# Shaping a minibinder against an archaeal DNA methyltransferase

Our target is the methylated-DNA–protein-cysteine S-methyltransferase of Candidatus Nanopusillus sp., from a family of enzymes that repair alkylated DNA. The site combines a helix, a short strand and neighboring loops, with a nonpolar patch bordered by lysines and asparagines.

Here is the target: MVNLFNYKFSMAFLLNNKKVLAYAIHYTSKLVKKHLQKIQKFHDLRGKIVFSYKLEAAFEKIIGGCIFGNNLPNISLKYYKYKEVYIYLLSLKRGQVITYTDLAKRTGYMTREVIQSLKHNPFLIIIPCHRVIRKDGDISGYTPLGKEFKRKLLQVEGYKDGR

And here is our starting binder, 86 residues long: SSSLEELLELAIELARDFRRSSSSSSSEYESDDEDTEAIMAIIQFLLGSEMEEEIEAMARSGMSAEEILRILERIERRVRSGESSR

Here is the predicted structure of the unmutated complex.
């Protein structure tokens, strides 16, 4: 179990050759496995899906360091479809947001491609897809954890709207 | 900043936590190999873009979790003293 903002989550990990190629976070182990399978299929990744309490404990600390301590690991993005979307998102700082349309413009992808890349984020929270909002200021949804978790995450990062 | 020093410190902390967790469970059931695989996965995640050759060498050599931790601690000391790369 992973604890973030009093939410309790399950994690699953896609491992290949001693590398974490992706993880998923969700409210139950069944849902997290299903979501990680979607991520694996979308990016055409080879690997084994595992559950590990030790990896969960480690990644709780890594993710917490991203949220509260500004500790951002230098992850390799070479494996992922639409990697330019993830590269751009990693350049955003806490409290900064971008619109779906502007992200599409900056990366050279269509908005629907950007949305697909966000829905299949291989390292949720670490790659900050929660920082993508609608042009009218509506924070929109957040795959797979939901809009309310996204609101909390943006609030903790110092984004002052969405009320 | 997420400097090499900060990422090394985090990797060492997490590797030490793995060792503590392993000693609290029973000893024999492939836990050392499983621990080594998990520790290598974490090291690769945190440091892979910075230290790819070192990580690959550790993976090929069949090091134990303890040996990996000692190497990381040695590298951290060199980075802290202002010696980048060996």
């Amino acid at each position: 179990m992973v604890n973030l903002f009093n939410y309790k989550f399950s994690m699953a990990f896609l491992l290949n050759n001693k590398k974490v190629l992706a993880y998923a976070i969700h409210y139950t182990s069944k849902l997290v496995k299903k979501h990680l399978q979607k991520i694996q299929k979308f990016h055409d990744l080879r690997g084994k899906i595992v559950f590990s309490y030790k990896l969960e404990a480690a990644f709780e600390k890594i993710i917490g360091g991203c949220i509260f301590g500004n500790n951002l690991p230098n992850i390799s993005l070479k494996y992922y479809k639409y990697k330019e979307v993830y590269i751009y998102l990693l350049s955003l700082k806490r409290g900064q947001v971008i619109t779906y349309t502007d992200l599409a413009k900056r990366t050279g992808y269509m908005t629907r491609e950007v949305i697909q890349s966000l829905k299949h984020n291989p390292f949720l929270i670490i790659i900050p897809c929660h920082r993508v909002i609608r042009k009218d200021g509506d924070i929109s949804g957040y795959t797979p954890l939901g809009k309310e978790f996204k609101r909390k995450l943006l609030q903790v990062e110092g984004y002052k709207d969405g009320r | 900043s997420s400097s090499l020093e900060e990422l090394l410190e985090l990797a060492i902390e997490l590797a030490r936590d793995f060792r503590r967790s392993s000693s609290s469970s029973s000893s024999e059931y492939e836990s050392d190999d499983e621990d080594t695989e998990a520790i290598m996965a974490i090291i690769q995640f945190l440091l892979g873009s910075e230290m790819e050759e070192e990580i690959e060498a550790m993976a090929r050599s069949g090091m134990s979790a303890e040996e990996i931790l000692r190497i990381l601690e040695r590298i951290e000391r060199r980075v802290r003293s202002g010696e980048s790369s060996r």

Every structure and binding effect we discuss is a model prediction, and experiments might tell a different story. Each mutant is built on the best design so far and compared with it. Swaps are always in the binder.

## 1. Positions 40, 46 and 50

We begin with Met40 to Tyr, Leu46 to Lys and Glu50 to Tyr. Predicted engagement of the target wanes sharply, and the model finds no reliable placement. Originally, Met40 meets target Lys18, Leu46 rests against target Ile62 and Pro73, and Glu50 hydrogen-bonds to target Asn74. A charge in Leu46's nonpolar surroundings is a plausible culprit, though these swaps cannot be separated.

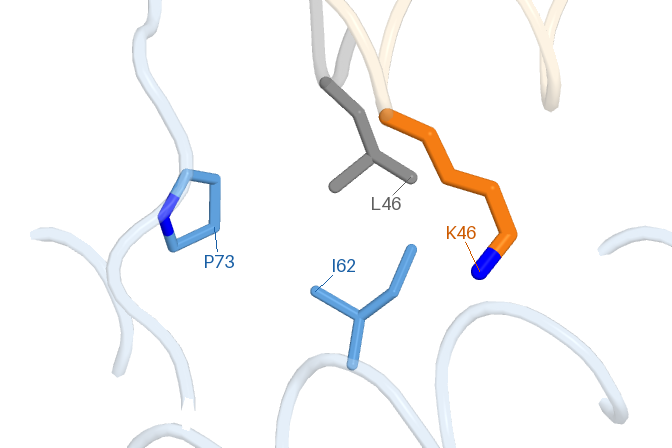
Leu46 to Lys beside target Ile62 and Pro73, with the old side chain gray, the new one orange and target residues blue. The close-ups each come from a single predicted structure, whose polar contacts are dashed; a bond that most other predictions lack is treated as absent in the text.

## 2. Positions 6 and 42

Glu6 to Val with Ile42 to Glu appears to impair predicted binding severely, leaving the docking uncertain. Glu6 only grazes target Asn71, whereas Ile42 sits against target Leu55 and Ala58. Burying a carboxylate there probably costs water contacts that nothing replaces.

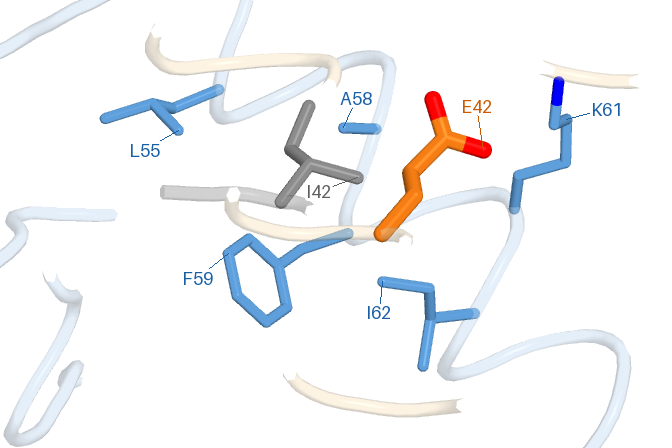
Ile42 to Glu amid target Leu55, Ala58, Phe59, Lys61 and Ile62.

## 3. Positions 13 and 29

Where we swap Glu13 to Arg and Tyr29 to Glu, predicted affinity is roughly preserved. Position 13 gives up a faint touch on target Lys61, and position 29 makes no lasting contact either way. Binder Gln44 gains a hydrogen bond to the target's Val20 backbone, without evident benefit. We keep the starting design.

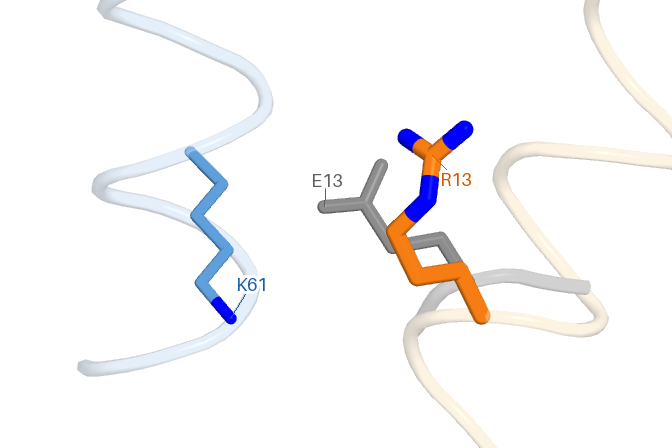
Glu13 to Arg near target Lys61.

## 4. Positions 14 and 49

With Leu14 to Trp and Ser49 to His, modelled engagement wanes. Leucine lies against target Ala58, Lys61 and Ile62; tryptophan meets Lys54, Ala57 and Ala58 instead. His49 still bonds to target Asn74, but the binder shifts, and its Asp17 loses a salt bridge to target Lys61. The large ring may be too bulky for the original fit.

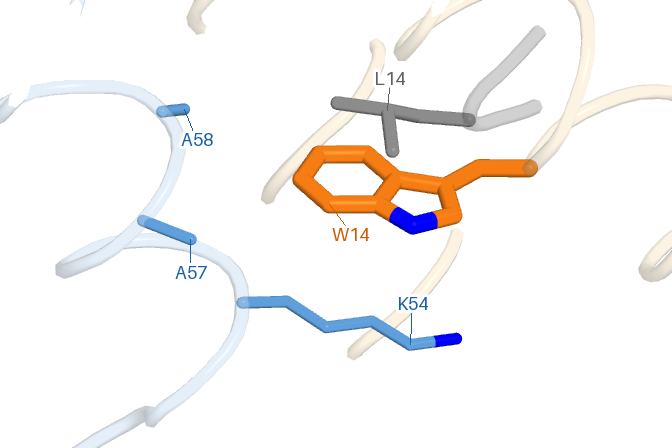
Leu14 to Trp with target Lys54, Ala57 and Ala58, the old binder overlaid on the new pose.

## 5. Positions 40 and 42

Met40 to Asp with Ile42 to Phe appears to impair computed binding greatly, and no dependable complex emerges. Phenylalanine is nonpolar, but may not fit where isoleucine meets target Leu55 and Ala58. Aspartate could also contribute, since it removes methionine's long, greasy surface beside target Lys18.

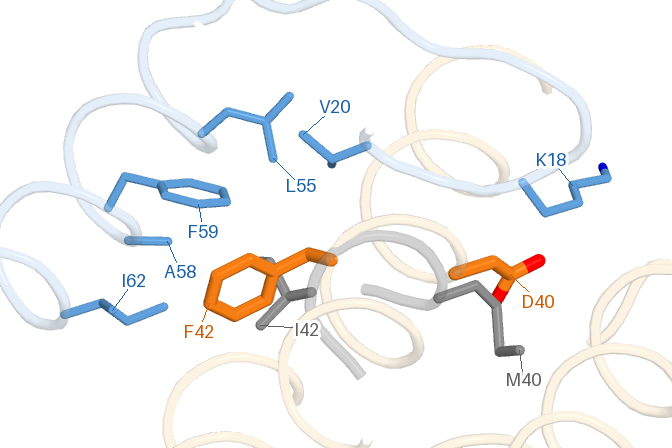
Ile42 to Phe and Met40 to Asp among target Lys18, Val20, Leu55, Ala58, Phe59 and Ile62.

## 6. Positions 14, 37 and 45

Where we swap Leu14 to Arg, Glu37 to Leu and Phe45 to Asn, expected affinity falls steeply, with no trustworthy binding mode. Phe45 had filled a pocket of target Phe59, Ile62, Pro73, Ile75, Phe123 and Ile126, a poor home for a small polar amide. Arginine also brings positive charge near target Lys61, while Glu37's acid disappears from beside target Lys18. Any of these could contribute.

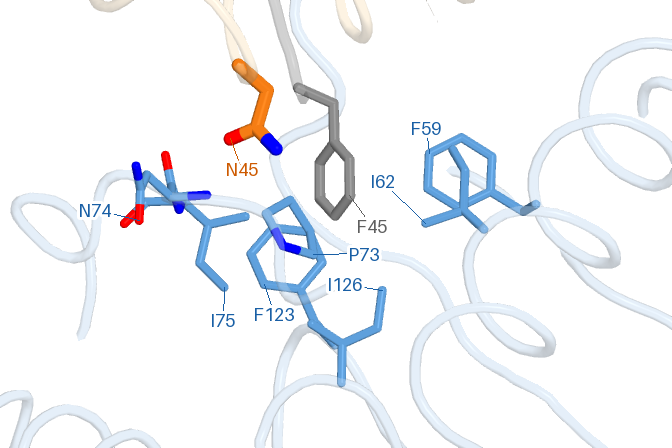
Phe45 to Asn, overlaid on the earlier pose, with target Phe59, Ile62, Pro73, Asn74, Ile75, Phe123 and Ile126.

## 7. Positions 6 and 44

With Glu6 to Arg and Gln44 to His, predicted engagement intensifies. Arg6 brushes target Asn70 and Asn71, and histidine, like glutamine, leans on target Lys19. Elsewhere, binder Leu10 reaches target Ile62 and binder Ala41 reaches Lys19, while binder Ser2 loses its hydrogen bonds. Slightly different seating may explain the gain. We carry both swaps forward.

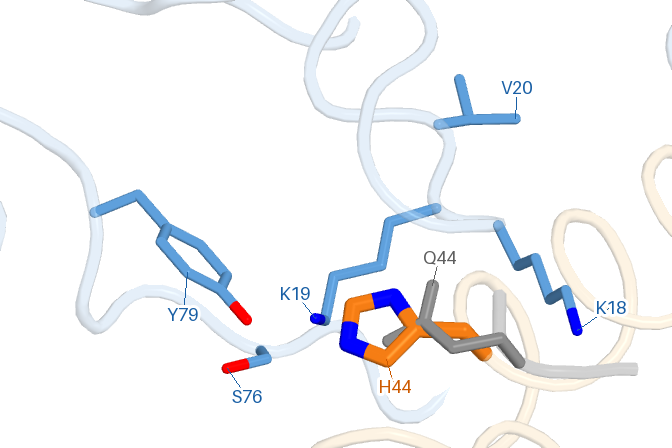
Gln44 to His near target Lys18, Lys19, Val20, Ser76 and Tyr79.

## 8. Positions 21 and 56

Ser21 to His with Glu56 to Arg appears to have little effect on predicted binding. Position 21 still only skims target Lys54. Arg56 approaches the like charge of target Lys18, and some nonpolar contacts fade, perhaps offset by a new hydrogen bond from binder Leu47's backbone to target Asn74. Neither swap stays.

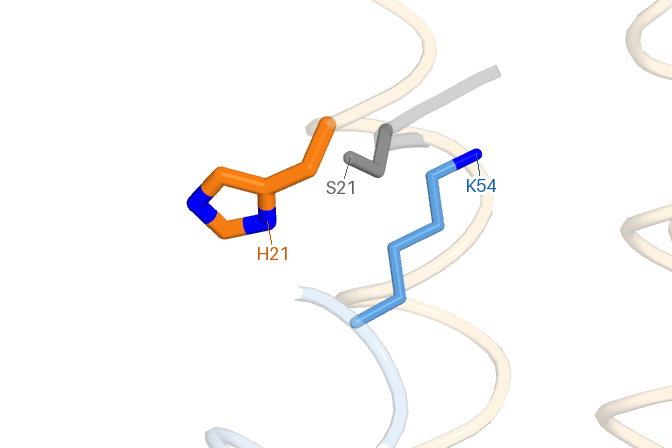
Ser21 to His beside target Lys54.

## 9. Positions 3, 14 and 47

Where we swap Ser3 to Arg, Leu14 to Ile and Leu47 to Phe, modelled affinity climbs. Serine had no stable partner, but Arg3 hydrogen-bonds to the target's Leu72 backbone and to Asn74. Ile14 keeps target Ala58 and Ile62 while releasing Lys61, and position 47 remains marginal. Binder Ile42 now also reaches target Phe59 and Ile62. Both the loop bonds and snugger packing may help, and this becomes the best design so far.

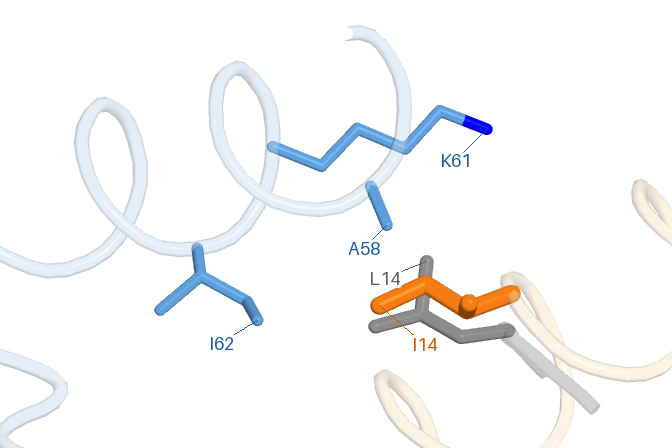
Leu14 to Ile against target Ala58, Lys61 and Ile62.

## 10. Positions 21 and 50

With Ser21 to Glu and Glu50 to Val, computed engagement intensifies. Serine had rested against target Lys54; glutamate only glances off it and target Tyr53. Val50 stays against target Asn74 but loses glutamate's hydrogen bond. These contacts do not explain the gain, though an acid near Lys54 might help at a distance. We keep both swaps.

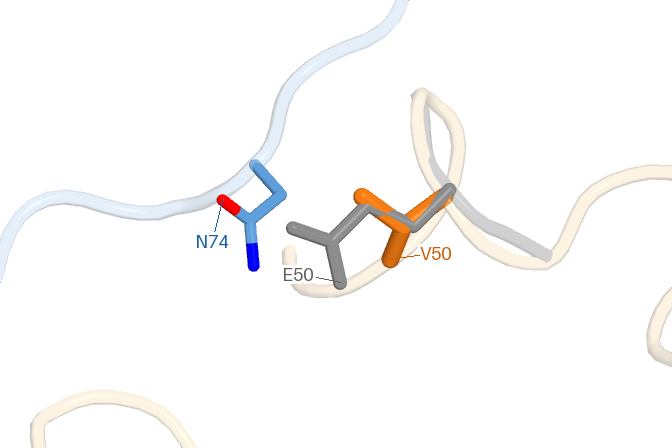
Glu50 to Val beside target Asn74.

## 11. Positions 40 and 46

Met40 to Ile with Leu46 to Ile appears to leave predicted binding about level. Ile40 still meets target Lys18. Ile46 lets go of target Pro73 but retains Ile62 and the backbone hydrogen bond with Asn74. Similar nonpolar side chains seem acceptable here, but we adopt neither.

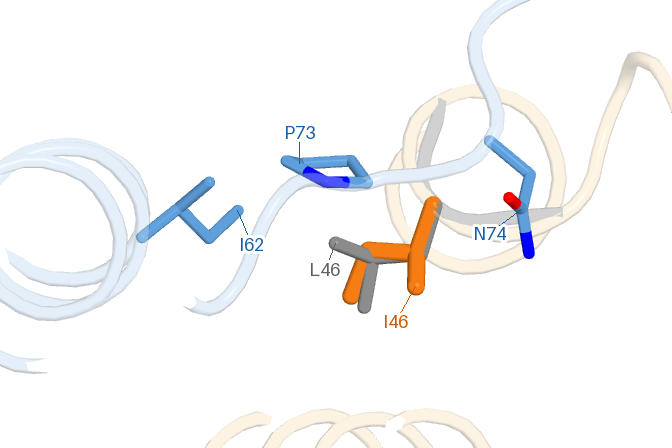
Leu46 to Ile with target Ile62, Pro73 and Asn74.

## 12. Positions 41 and 52

Where we swap Ala41 to Gln and Glu52 to Tyr, expected affinity slips. Gln41 contacts target Leu15 and Lys18, giving up alanine's backbone bond with Lys18 and its contact with Lys19. Tyr52 also moves against Lys18, abandoning glutamate's salt bridge with target Lys78 and hydrogen bond to Tyr79. Those lost polar links plausibly outweigh the new packing.

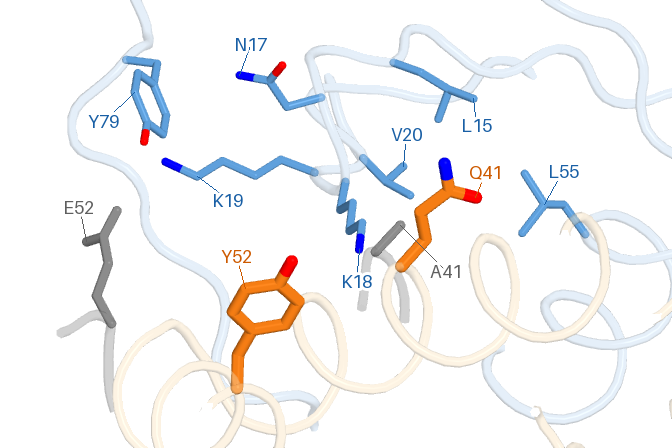
Ala41 to Gln and Glu52 to Tyr near target Leu15, Asn17, Lys18, Lys19, Val20, Leu55 and Tyr79.

## 13. Positions 37, 40 and 46

With Glu37 to Asp, Met40 to Ile and Leu46 to Ile, predicted engagement persists essentially unchanged. The isoleucines behave as in mutant 11, so the news is Asp37, which adds a salt bridge with target Lys18. It brings no clear reward, perhaps because water competes for surface charges. The best design so far stands.

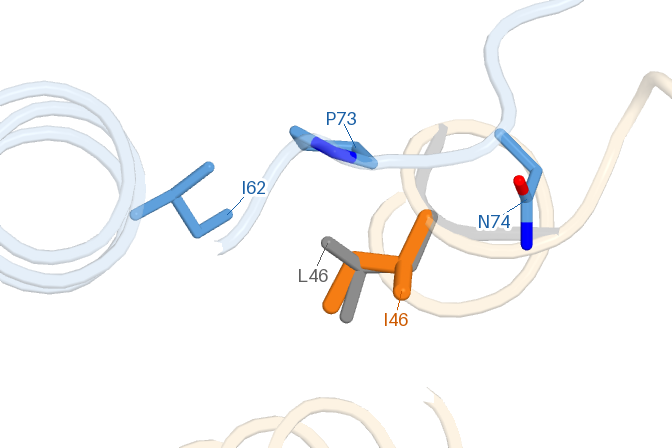
Leu46 to Ile alongside target Ile62, Pro73 and Asn74.

## 14. Positions 3, 40 and 41

Arg3 to Asn, Met40 to Trp and Ala41 to Gln together appear to have little effect on modelled binding, and we leave them behind. Asn3 keeps the bond to the target's Leu72 backbone but loses Asn74, and Trp40 stays against target Lys18. Gln41 spreads across target Leu15, Lys18, Lys19 and Val20 and bonds to the Asn17 backbone. Its tolerance here points toward Glu52's replacement as the trouble in mutant 12, although the accompanying swaps differ.

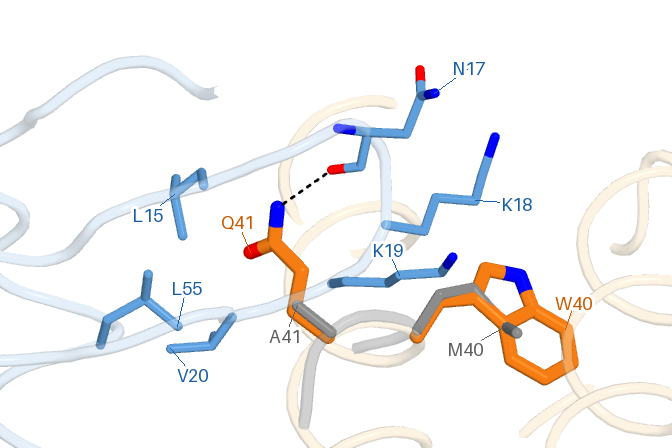
Ala41 to Gln and Met40 to Trp near target Leu15, Asn17, Lys18, Lys19, Val20 and Leu55.

## 15. Positions 7 and 47

Where we swap Leu7 to Tyr and Phe47 to Tyr, predicted affinity drops sharply. Tyr7 keeps leucine's contacts with target Asn71 and Pro73 and adds hydrogen bonds to the Asn71 and Leu72 backbone. Position 47 still hardly reaches target Asn74. However, binder Arg3 loses its bond to Leu72, and binder Leu46 leaves Pro73. Tyr7 may crowd its neighbors, though the contacts hardly explain so large a loss.

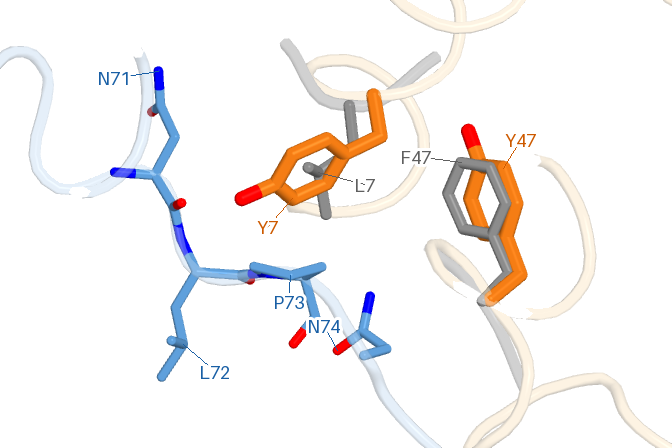
Leu7 to Tyr and Phe47 to Tyr along target Asn71, Leu72, Pro73 and Asn74.

## 16. Positions 21 and 45

With Glu21 to Val and Phe45 to Leu, computed engagement persists at about the same level. Val21 settles against target Lys54. Leu45 keeps target Phe59, Ile62, Ile75 and Phe123, but no longer reaches Tyr23, Pro73 or Ile126. The pocket seems to need nonpolar bulk more than an aromatic ring. We retain Glu21 and Phe45.

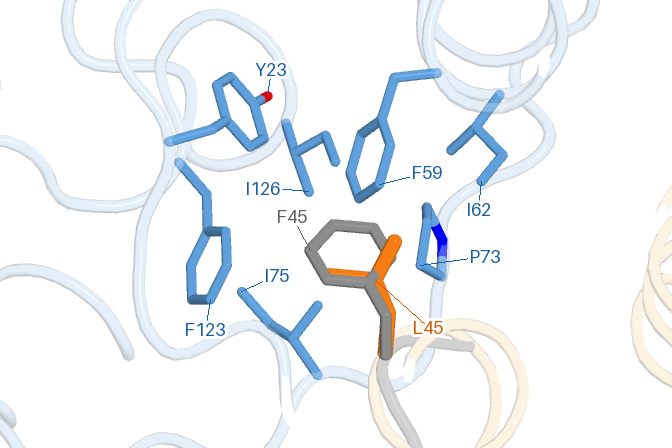
Phe45 to Leu among target Tyr23, Phe59, Ile62, Pro73, Ile75, Phe123 and Ile126.

## 17. Positions 50 and 56

Val50 to Tyr with Glu56 to Phe appears to impair predicted binding. Tyr50 still touches target Asn74, while position 56 loses a faint contact with target Lys19. Elsewhere, binder Phe18 leaves target Ala58, binder Ile42 leaves target Phe59, and binder Glu52 loses its bond to target Tyr79. The added rings may disturb the seating.

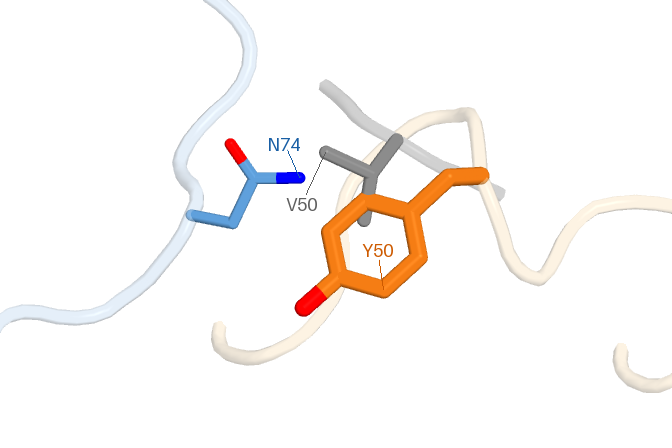
Val50 to Tyr beside target Asn74.

## What this target wants

The best design overall is mutant 10, carrying Arg3, Arg6, Ile14, Glu21, His44, Phe47 and Val50. It is predicted to bind far better than the start, with a confidently modelled interface.

Its sequence is: SSRLERLLELAIEIARDFRRESSSSSSEYESDDEDTEAIMAIIHFLFGSVMEEEIEAMARSGMSAEEILRILERIERRVRSGESSR

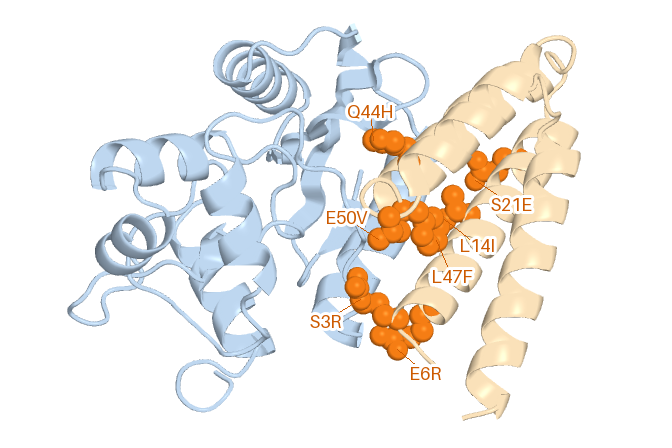
The final complex, with the target pale blue, the binder pale orange and side chains that differ from the start as orange spheres.

Because the swaps come in groups, lessons about single positions remain inferences. The predictions favor a nonpolar core: Phe or Leu at binder position 45 for the pocket around target Phe59 and Ile62, Ile at 42, Leu or Ile at 46, and a compact side chain such as Ile at 14. Binder Leu7, Leu10 and Phe18 extend that surface.

Around the core, they favor polar partners. Arg or Asn at binder position 3 reaches the target's Leu72 backbone, and the binder's backbone around 46 to 49 holds target Asn74. Binder Glu13 and Asp17 pair with target Lys61, binder Asp35 with target Lys54, and binder Glu52 with target Lys78 and Tyr79. Binder positions 21 and 40 accept several side chains.

The predictions discourage charged or polar residues in the core, aromatic bulk at binder positions 7, 14, 42 and 50, and giving up Glu52.